A binder for this site on the DUF2442 domain-containing protein faces a mixed chemical surface. Acidic side chains and an arginine lie among aromatic rings and small nonpolar groups, spread over strands, loops and helices. Covering such a surface displaces water, which is generally profitable at nonpolar groups but costly at any charge left without a partner.

The target has this sequence: MTPRVKAILPTLPSSLTIDWADGRRSTANLTGWIATGGELLAPLRSAGIWETAKVTDYGASVEWEGDDLAIDSYHLYQIAEDQRDFDVDDLRKWQEDIGLSNNEAADFLGVTLRTWNNYRAGTPVSHAVKMLLRASQRDPLLLHAHFRPRRPGRPRHAA

The starting design is a minibinder of 63 residues: MSEEEKKRIEREKIEKRLRELFEILEKWIKKLKNSPGQSDMYKYYITVTIRKIKFAIEALEEL

Predicted complex (target, then binder):
């Protein structure tokens, strides 16, 4: 189901606070979207235009004053989710869903076992590790290409 | 204003928006046909427009 926007509050720089129809609240910084949109999205760099943001199409989009200045609710949701912190509960679920041991998870992410254990204990993941975790959730080919099972000596959980 | 009159006005507003969205959908389909080098972008905008139509239909159902 495509997420439906209930309300938004534009803030600077280039950010939105989003109330979703299901009661959740998110934030999204849209600087990257605007920059990659080139001349088409350049007017959104103006604070005056940014502040005109409103929910349109019964929650399917957010629009600004101007020609074709809009982002759909699905795109907005994906940016907000990608930017959300990857916390300990997210790590545990990620590890359990795939069935990786701690050594295998560290190997896949390219970090030491000590660093992985620190993440499991609550140390915030690095930016690069967060991006890799998010990408691996969206693209199973990353695991197909890079997962290396460890030798027997400790049972590995199935998914 | 009566509840029935409010619902009639809102229905007319949604129906007008649906007609606009179908025109927008036709625009993106035409652009897709004429610009094969940009096909992924136009397919994306077609998908977005279809979602807007779906949400407008859902708004009609809630009246």
């Amino acid at each position: 189901m495509t997420p439906r926007v209930k309300a938004i509050l534009p803030t600077l720089p280039s950010s939105l606070t989003i109330d979703w129809a299901d009661g959740r609240r998110s934030t999204a910084n849209l600087t990257g979207w605007i920059a990659t949109g080139g001349e088409l999205l350049a007017p959104l760099r103006s604070a005056g235009i940014w502040e005109t943001a409103k929910v349109t199409d019964y929650g399917a989009s957010v629009e600004w004053e101007g020609d074709d200045l809009a982002i759909d609710s699905y795109h907005l949701y994906q940016i907000a989710e990608d930017q959300r912190d990857f916390d300990v509960d997210d790590l545990r679920k990620w590890q359990e869903d795939i069935g990786l041991s701690n050594n295998e998870a560290a190997d896949f992410l390219g970090v030491t076992l000590r660093t992985w254990n620190n993440y499991r204990a609550g140390t915030p993941v690095s930016h690069a590790v967060k991006m890799l975790l998010r990408a691996s959730q969206r693209d199973p080919l990353l695991l197909h290409a890079h997962f290396r099972p460890r030798r027997p000596g400790r049972p590995r959980h199935a998914a | 204003m009566s509840e029935e009159e409010k619902k009639r006005i809102e229905r007319e507003k949604i129906e007008k928006r649906l007609r606009e969205l179908f025109e927008i959908l036709e625009k993106w389909i035409k652009k897709l046909k004429n610009s094969p080098g940009q096909s992924d972008m136009y397919k994306y905008y077609i998908t977005v427009t279809i979602r807007k139509i779906k949400f407008a239909i859902e708004a009609l159902e809630e009246l």

The binder meets the site mainly through its second helix, with support from its first. All structures and changes in binding described here are computed rather than measured, reflecting how a structure prediction rates each variant's interface. Each variant is made from the running best and compared with it.

The first variant changes binder lysine 54 to isoleucine and is computed to be favorable, so it becomes the running best. Neither side chain keeps a steady contact with the target from this position in the second helix, and the contacts do not explain the gain.

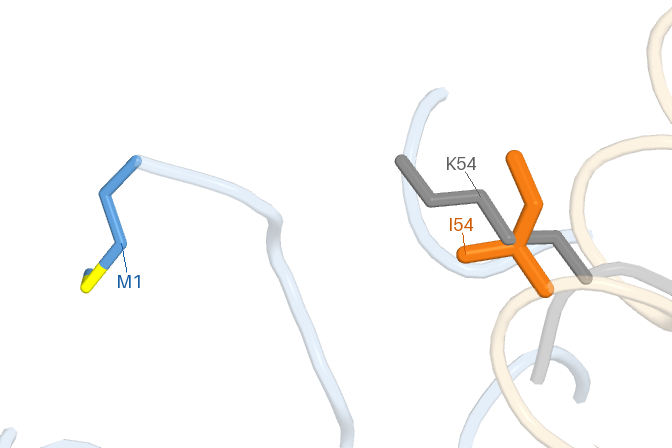
Binder lysine 54 to isoleucine is shown with target Met1, with the old side chain in gray, the new in orange and the target in blue. Throughout, dashed lines are the polar contacts of just the one model drawn; only those that persist from model to model count as bonds in the text.

Mutating binder phenylalanine 55 to tyrosine makes the modelled interaction far weaker, and phenylalanine stays. Its ring, on the second helix, rests against target Thr2, Pro3, Arg4, Tyr58, Gly59 and Ala60. With tyrosine, the binder cannot be placed reliably. This enclosed spot may lack either room or a hydrogen-bonding partner for the added hydroxyl.

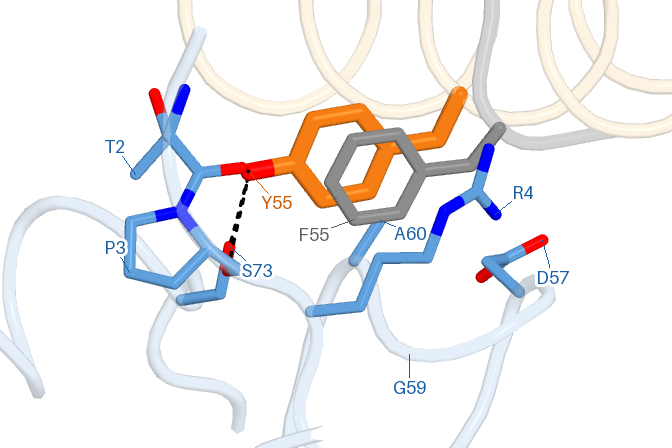
Binder phenylalanine 55 to tyrosine is shown among target Thr2, Pro3, Arg4, Gly59 and Ala60.

Changing binder arginine 17 to isoleucine is expected to hurt and is not kept. The arginine reaches from the first helix to form a salt bridge with target Asp57. A hydrocarbon side chain cannot replace that pairing, which may be why the variant has no dependable predicted arrangement.

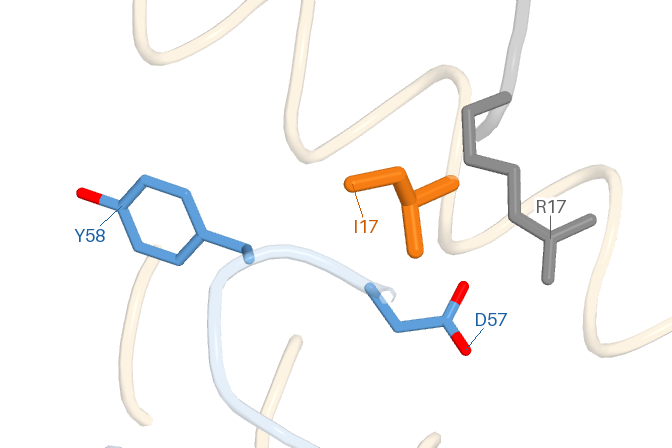
Binder arginine 17 to isoleucine appears beside target Asp57 and Tyr58.

The next variant combines binder arginine 51 to threonine with phenylalanine 55 to valine, and the modelled interaction gets stronger. Both are carried forward. Arg51 pairs with target Asp72 and leans on Tyr74, whereas Thr51 simply lies against Asp72. Val55 retains target Thr2, Arg4, Tyr58 and Ala60 but gives up Pro3 and Gly59.

Contacts also shift elsewhere. Binder Trp28 meets target Asp68, binder Met41 meets target Leu40, and binder Tyr44 moves its hydrogen bond from target Asp72 to the backbone of Ala70. Binder Ala56 and Ala59 leave target Tyr58. The smaller side chains seem to let the second helix settle differently, though neither mutation can be credited alone.

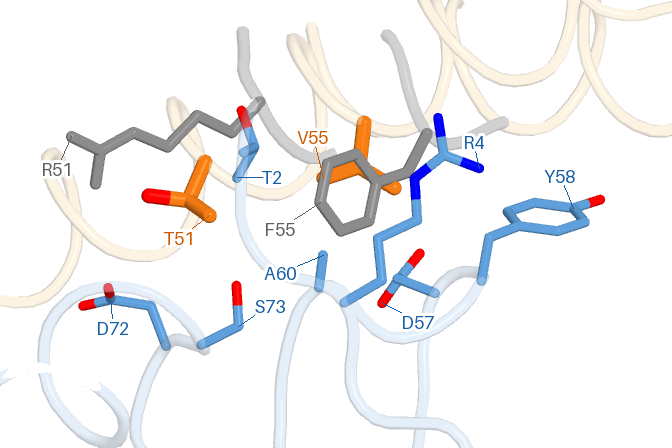
Binder arginine 51 to threonine and phenylalanine 55 to valine are shown with target Thr2, Arg4, Tyr58, Ala60 and Asp72.

Binder methionine 41 to isoleucine and valine 48 to isoleucine, in the second helix, are together expected to help, and both join the running best. Ile41 only grazes target Leu40, where methionine makes fuller contact. Ile48, one carbon larger than valine, keeps target Asp72 and also reaches Ala70, while binder Tyr44 gains a hydrogen bond to target Trp33. Closer packing against the target strand is a plausible cause, but the two mutations are not separated.

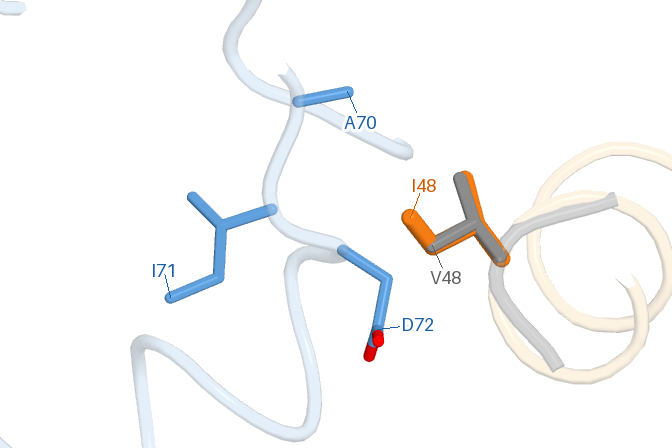
Binder valine 48 to isoleucine is shown alongside target Ala70, Ile71 and Asp72.

With binder isoleucine 14 to glutamate and lysine 52 to proline, the modelled interaction gets much weaker, and neither is kept. Ile14 covers target Tyr58, and Lys52 lies against target Asp57 and Ala60 while forming salt bridges with Asp57 and Glu63. The variant yields no trustworthy complex. Either mutation could be responsible: proline removes a positive charge and may disrupt the second helix, while glutamate puts a charge where the first helix meets a ring.

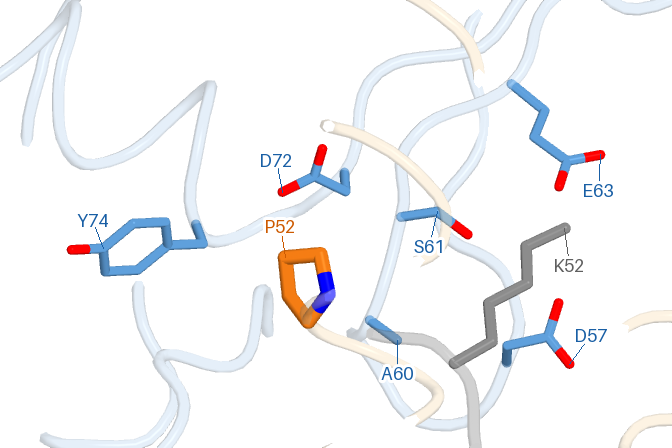
Binder lysine 52 to proline, laid onto the earlier design's pose, is shown with target Asp57, Ala60 and Glu63.

Pairing binder arginine 17 to lysine with lysine 52 to leucine is computed to be strongly unfavorable, so the running best stands. Both original residues pair with target Asp57, and Lys52 also pairs with target Glu63. The variant's placement is too uncertain to assign new contacts, but shortening one cation and removing the other probably leaves this acidic patch poorly matched.

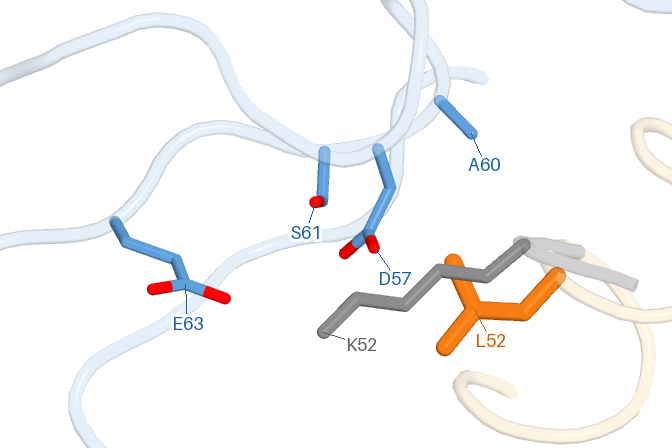
Binder lysine 52 to leucine appears with target Asp57, Ala60, Ser61 and Glu63.

Mutating binder alanine 59 to valine strengthens the modelled interaction, and the mutation is retained. Near the end of the second helix, alanine only brushes target Arg4, whereas valine reaches target Tyr58. The extra methyl groups likely cover more of that ring.

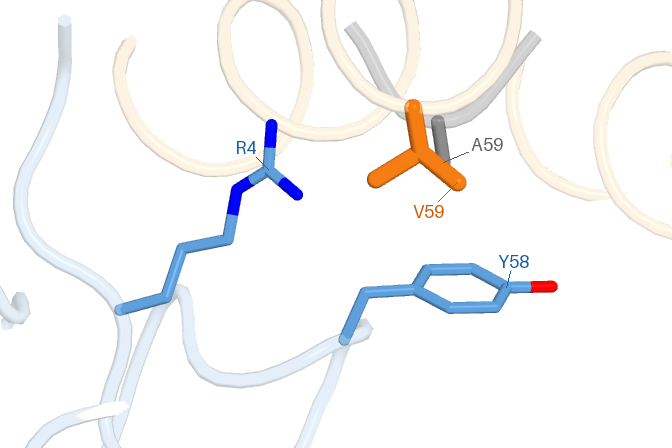
Binder alanine 59 to valine is shown with target Arg4 and Tyr58.

Binder isoleucine 14 to valine together with threonine 47 to glycine is computed to be about neutral and is not adopted. The shorter Val14 still meets target Tyr58, and binder position 47, in the second helix, scarcely reaches target Asp72 with either residue. The similar contacts fit the similar outcome.

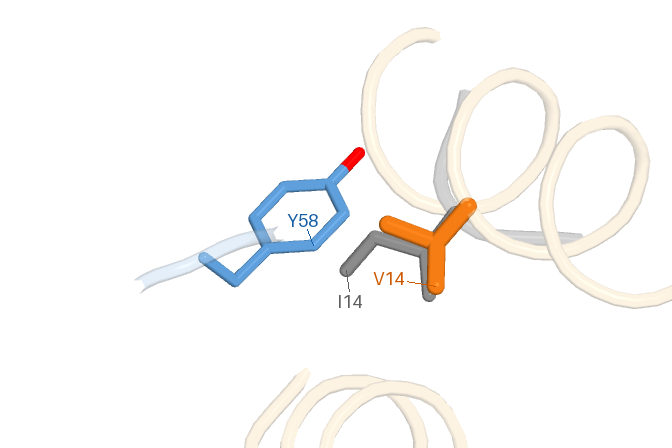
Binder isoleucine 14 to valine is shown beside target Tyr58.

Changing binder glutamate 10 to phenylalanine leaves the modelled interaction essentially unchanged, so glutamate stays. From the first helix, Glu10 makes only glancing contact with target Tyr58, while Phe10 rests against it. A new contact, even between two aromatic rings, need not improve predicted binding.

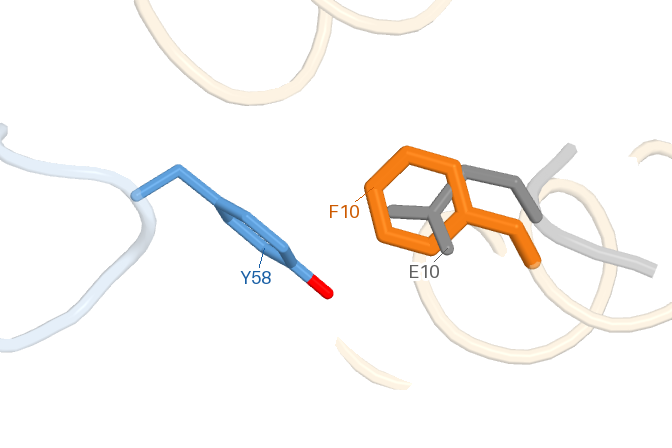
Binder glutamate 10 to phenylalanine appears next to target Tyr58.

A variant carrying binder lysine 13 to arginine, valine 55 to isoleucine, glutamate 58 to aspartate and glutamate 62 to arginine is expected to hurt and is set aside. Arg13, in the first helix, loses a marginal contact with target Tyr58, and Ile55 keeps the same neighbors as valine. On the second helix, binder Glu58 hydrogen-bonds to the backbone and side chain of target Thr2 and pairs with Arg4, but the shorter Asp58 holds no steady contact. Binder Glu62 also pairs with target Arg4, where Arg62 presents a like charge. Although binder Glu10 gains a hydrogen bond to target Tyr58, the disrupted pairing around target Arg4 is a likely source of the combined loss.

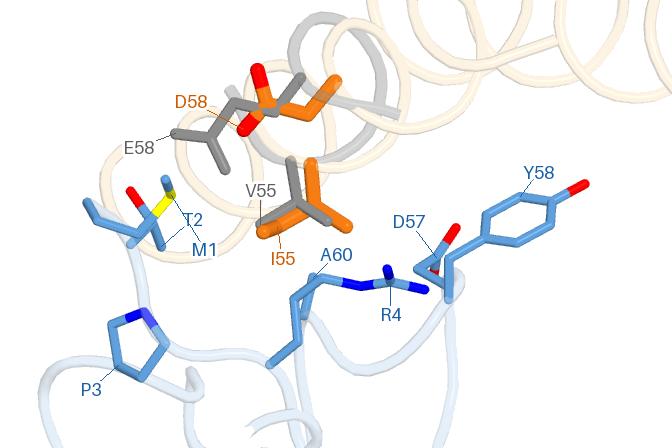
Binder valine 55 to isoleucine and glutamate 58 to aspartate are shown with target Thr2, Arg4, Tyr58 and Ala60.

Combining binder arginine 17 to valine with isoleucine 54 to tryptophan makes the modelled interaction far weaker, and both are dropped. Val17 gives up the salt bridge to target Asp57 and merely skims Tyr58, while either residue at binder position 54 hardly reaches target Thr2. Binder Tyr44 gains packing against target Trp33, and binder Thr51 a hydrogen bond to target Asp72. The lost charge pair probably outweighs these, though the bulky tryptophan may contribute.

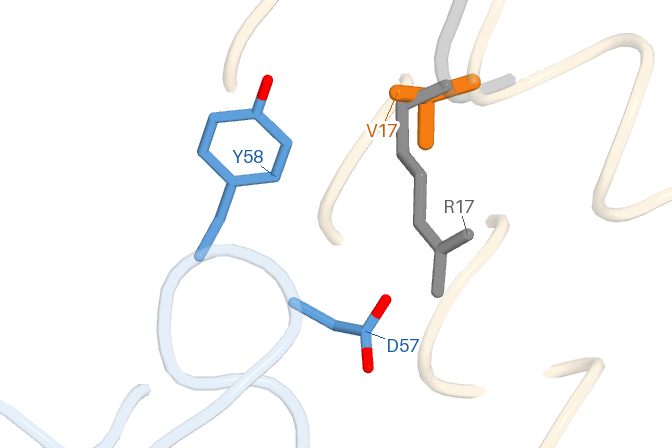
Binder arginine 17 to valine is shown with target Asp57 and Tyr58.

Binder valine 55 to arginine is computed to be unfavorable, and valine remains. The arginine keeps contact with target Arg4, Tyr58 and Ala60 and adds a hydrogen bond to the Tyr58 backbone, but it loses Thr2 and brings a positive charge close to Arg4. Binder Glu58 and Glu62 both lose their salt bridges, and binder Lys52 leaves target Ala60. Bulk and repulsion appear to outweigh the new bond.

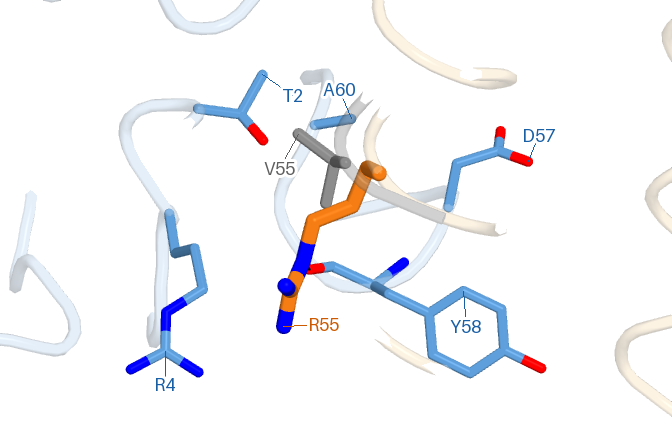
Binder valine 55 to arginine appears among target Thr2, Arg4, Tyr58 and Ala60.

Mutating binder arginine 17 to histidine weakens the modelled interaction, so arginine is retained. The salt bridge to target Asp57 becomes a hydrogen bond, and binder Glu10 gains one to target Tyr58. Histidine is shorter and mostly uncharged, which suggests that polarity alone cannot replace a long cation here.

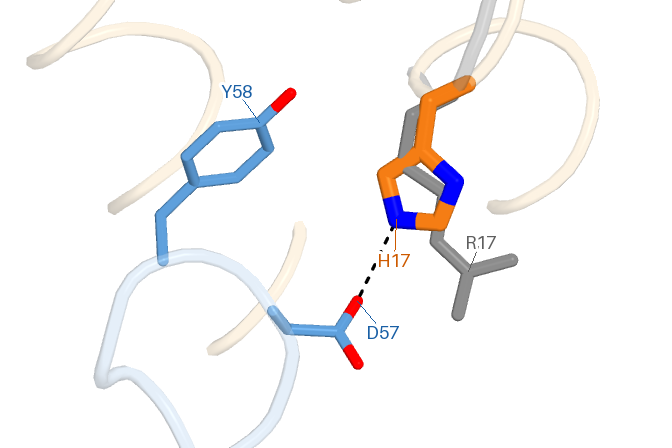
Binder arginine 17 to histidine is shown beside target Asp57 and Tyr58.

Binder tyrosine 45 to phenylalanine, in the second helix, is expected to make little difference and is not adopted. Both rings lie against target Leu40 and Asp68, but only tyrosine hydrogen-bonds to the Asp68 backbone. That bond seems to add little, perhaps because water serves equally well as a partner.

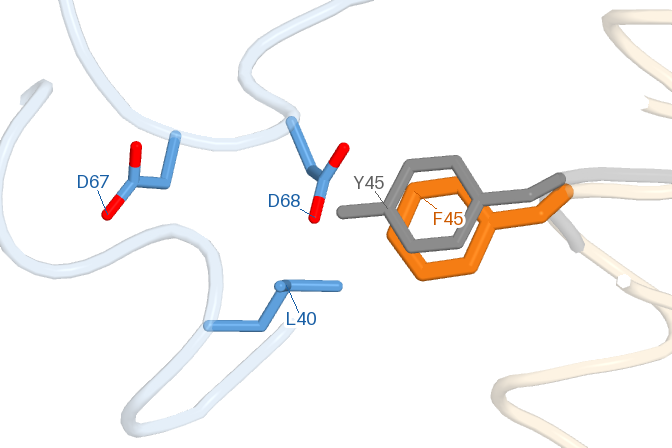
Binder tyrosine 45 to phenylalanine is shown with target Leu40, Asp67 and Asp68.

Together, binder arginine 17 to tyrosine, tyrosine 45 to histidine, isoleucine 54 to leucine and valine 59 to aspartate are computed to be strongly unfavorable, and none is kept. Tyr17 trades the salt bridge with target Asp57 for a hydrogen bond and rests on target Tyr58. His45 keeps its packing with target Asp68 but loses the backbone bond and target Leu40, while Leu54 still only grazes target Thr2. Asp59 leaves target Tyr58 to pair with Arg4, which loses binder Glu62.

Binder Ile14 and Val55 also lose target Tyr58, although binder Ile41, Tyr44 and Thr51 gain contacts with target Leu40, Trp33 and Asp72, respectively. Poorer nonpolar cover of target Tyr58 and weaker pairing with Asp57 plausibly share the blame.

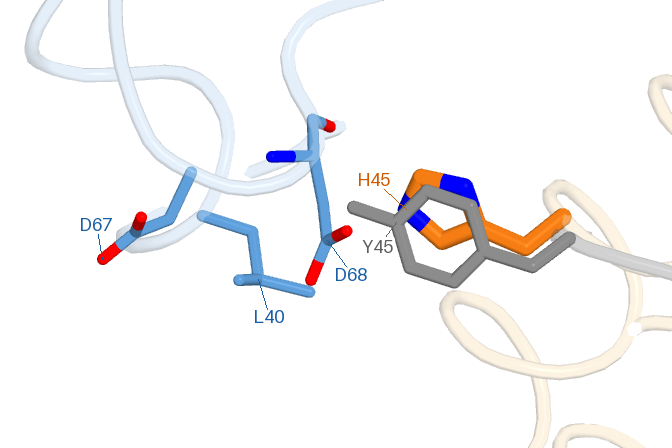
Binder tyrosine 45 to histidine appears with target Leu40, Asp67 and Asp68.

A variant with binder glutamate 10 to phenylalanine, isoleucine 14 to valine, tyrosine 44 to histidine and tyrosine 45 to leucine is expected to help, and all four are carried forward. Phe10 joins Val14 against target Tyr58. On the second helix, His44 preserves the hydrogen bond to the backbone of target Ala70 and adds packing against Trp33. Leu45 stays against target Asp68 but gives up the backbone bond and Leu40. Phe10 and Val14 each appear in an earlier neutral variant, so the gain may come from positions 44 and 45 or from the combination.

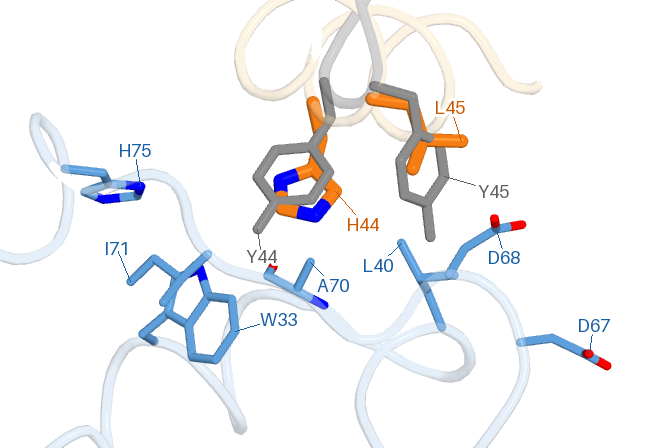
Binder tyrosine 44 to histidine and tyrosine 45 to leucine are shown with target Trp33, Leu40, Asp68 and Ala70.

With binder valine 55 to alanine and glutamate 58 to tyrosine, the modelled interaction gets much weaker, and the running best stands. Ala55 reaches only target Ala60, losing Thr2, Arg4 and Tyr58. The new tyrosine leans on target Met1 in place of the glutamate's bonds to target Thr2 and Arg4. Lost packing and lost polar pairing probably both matter.

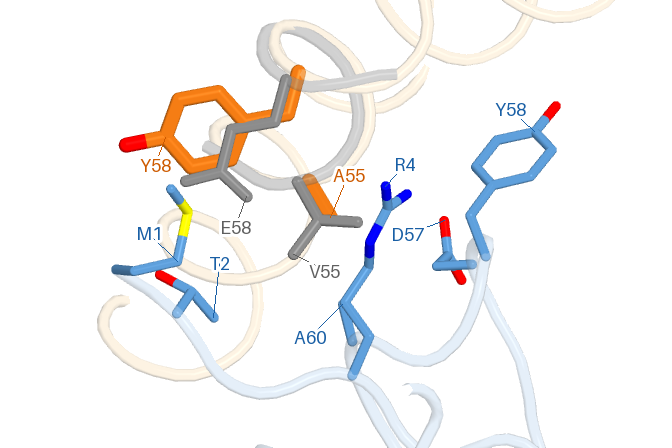
Binder valine 55 to alanine and glutamate 58 to tyrosine are shown with target Met1, Thr2, Arg4, Tyr58 and Ala60.

Changing binder phenylalanine 10 to leucine is computed to be roughly neutral, and phenylalanine stays. Leucine only brushes target Tyr58, where the ring makes fuller contact, again suggesting that this position contributes little by itself.

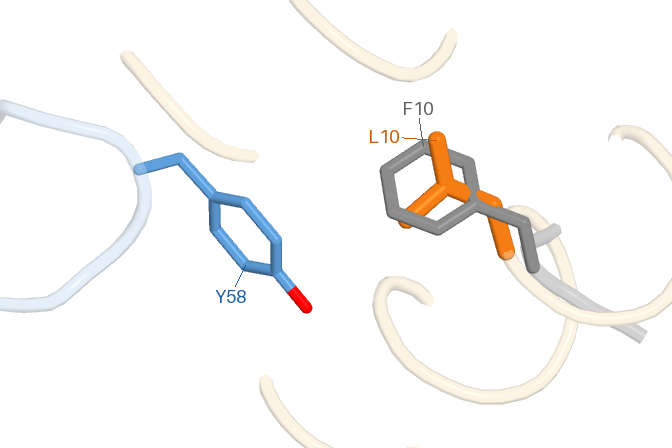
Binder phenylalanine 10 to leucine appears next to target Tyr58.

The overall best is the variant that brings in binder Phe10, Val14, His44 and Leu45 on top of Ile41, Ile48, Thr51, Ile54, Val55 and Val59. Its interface is predicted with confidence, and its modelled interaction is far stronger than that of the starting design.

It has this sequence: MSEEEKKRIFREKVEKRLRELFEILEKWIKKLKNSPGQSDIYKHLITITITKIIVAIEVLEEL

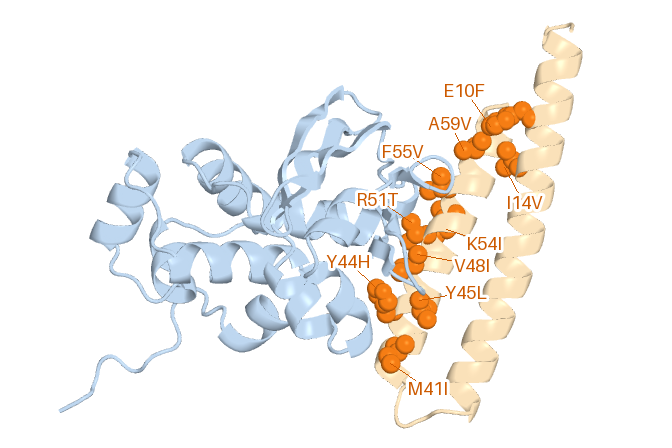
The whole final complex is shown with the target in pale blue, the binder in pale orange and the side chains that differ from the start as orange spheres.

The predictions favor a binder that matches this target's charges with long side chains. Binder Arg17 and Lys52 meet target Asp57, with Lys52 also reaching Glu63, and binder Glu58 and Glu62 meet target Arg4. Between these groups they favor compact nonpolar residues, with binder Val55 against target Thr2, Arg4, Tyr58 and Ala60, and with binder Val59 and a valine or isoleucine at 14 covering target Tyr58. Further along, the preferred combination places binder Ile48 and Thr51 against target Asp72, binder His44 at target Trp33 and the Ala70 backbone, and binder Trp28 and Leu45 against target Asp68. Binder positions 10 and 45 appear comparatively tolerant.

The predictions disfavor replacing binder Arg17, since every variant that does so fares worse, and they disfavor tyrosine or arginine at binder position 55. On the less direct evidence of combined mutations, they also argue against removing the positive charge at binder position 52 or placing proline there, shrinking 55 to alanine, replacing the glutamates facing target Arg4, and putting acids at binder positions 14 or 59.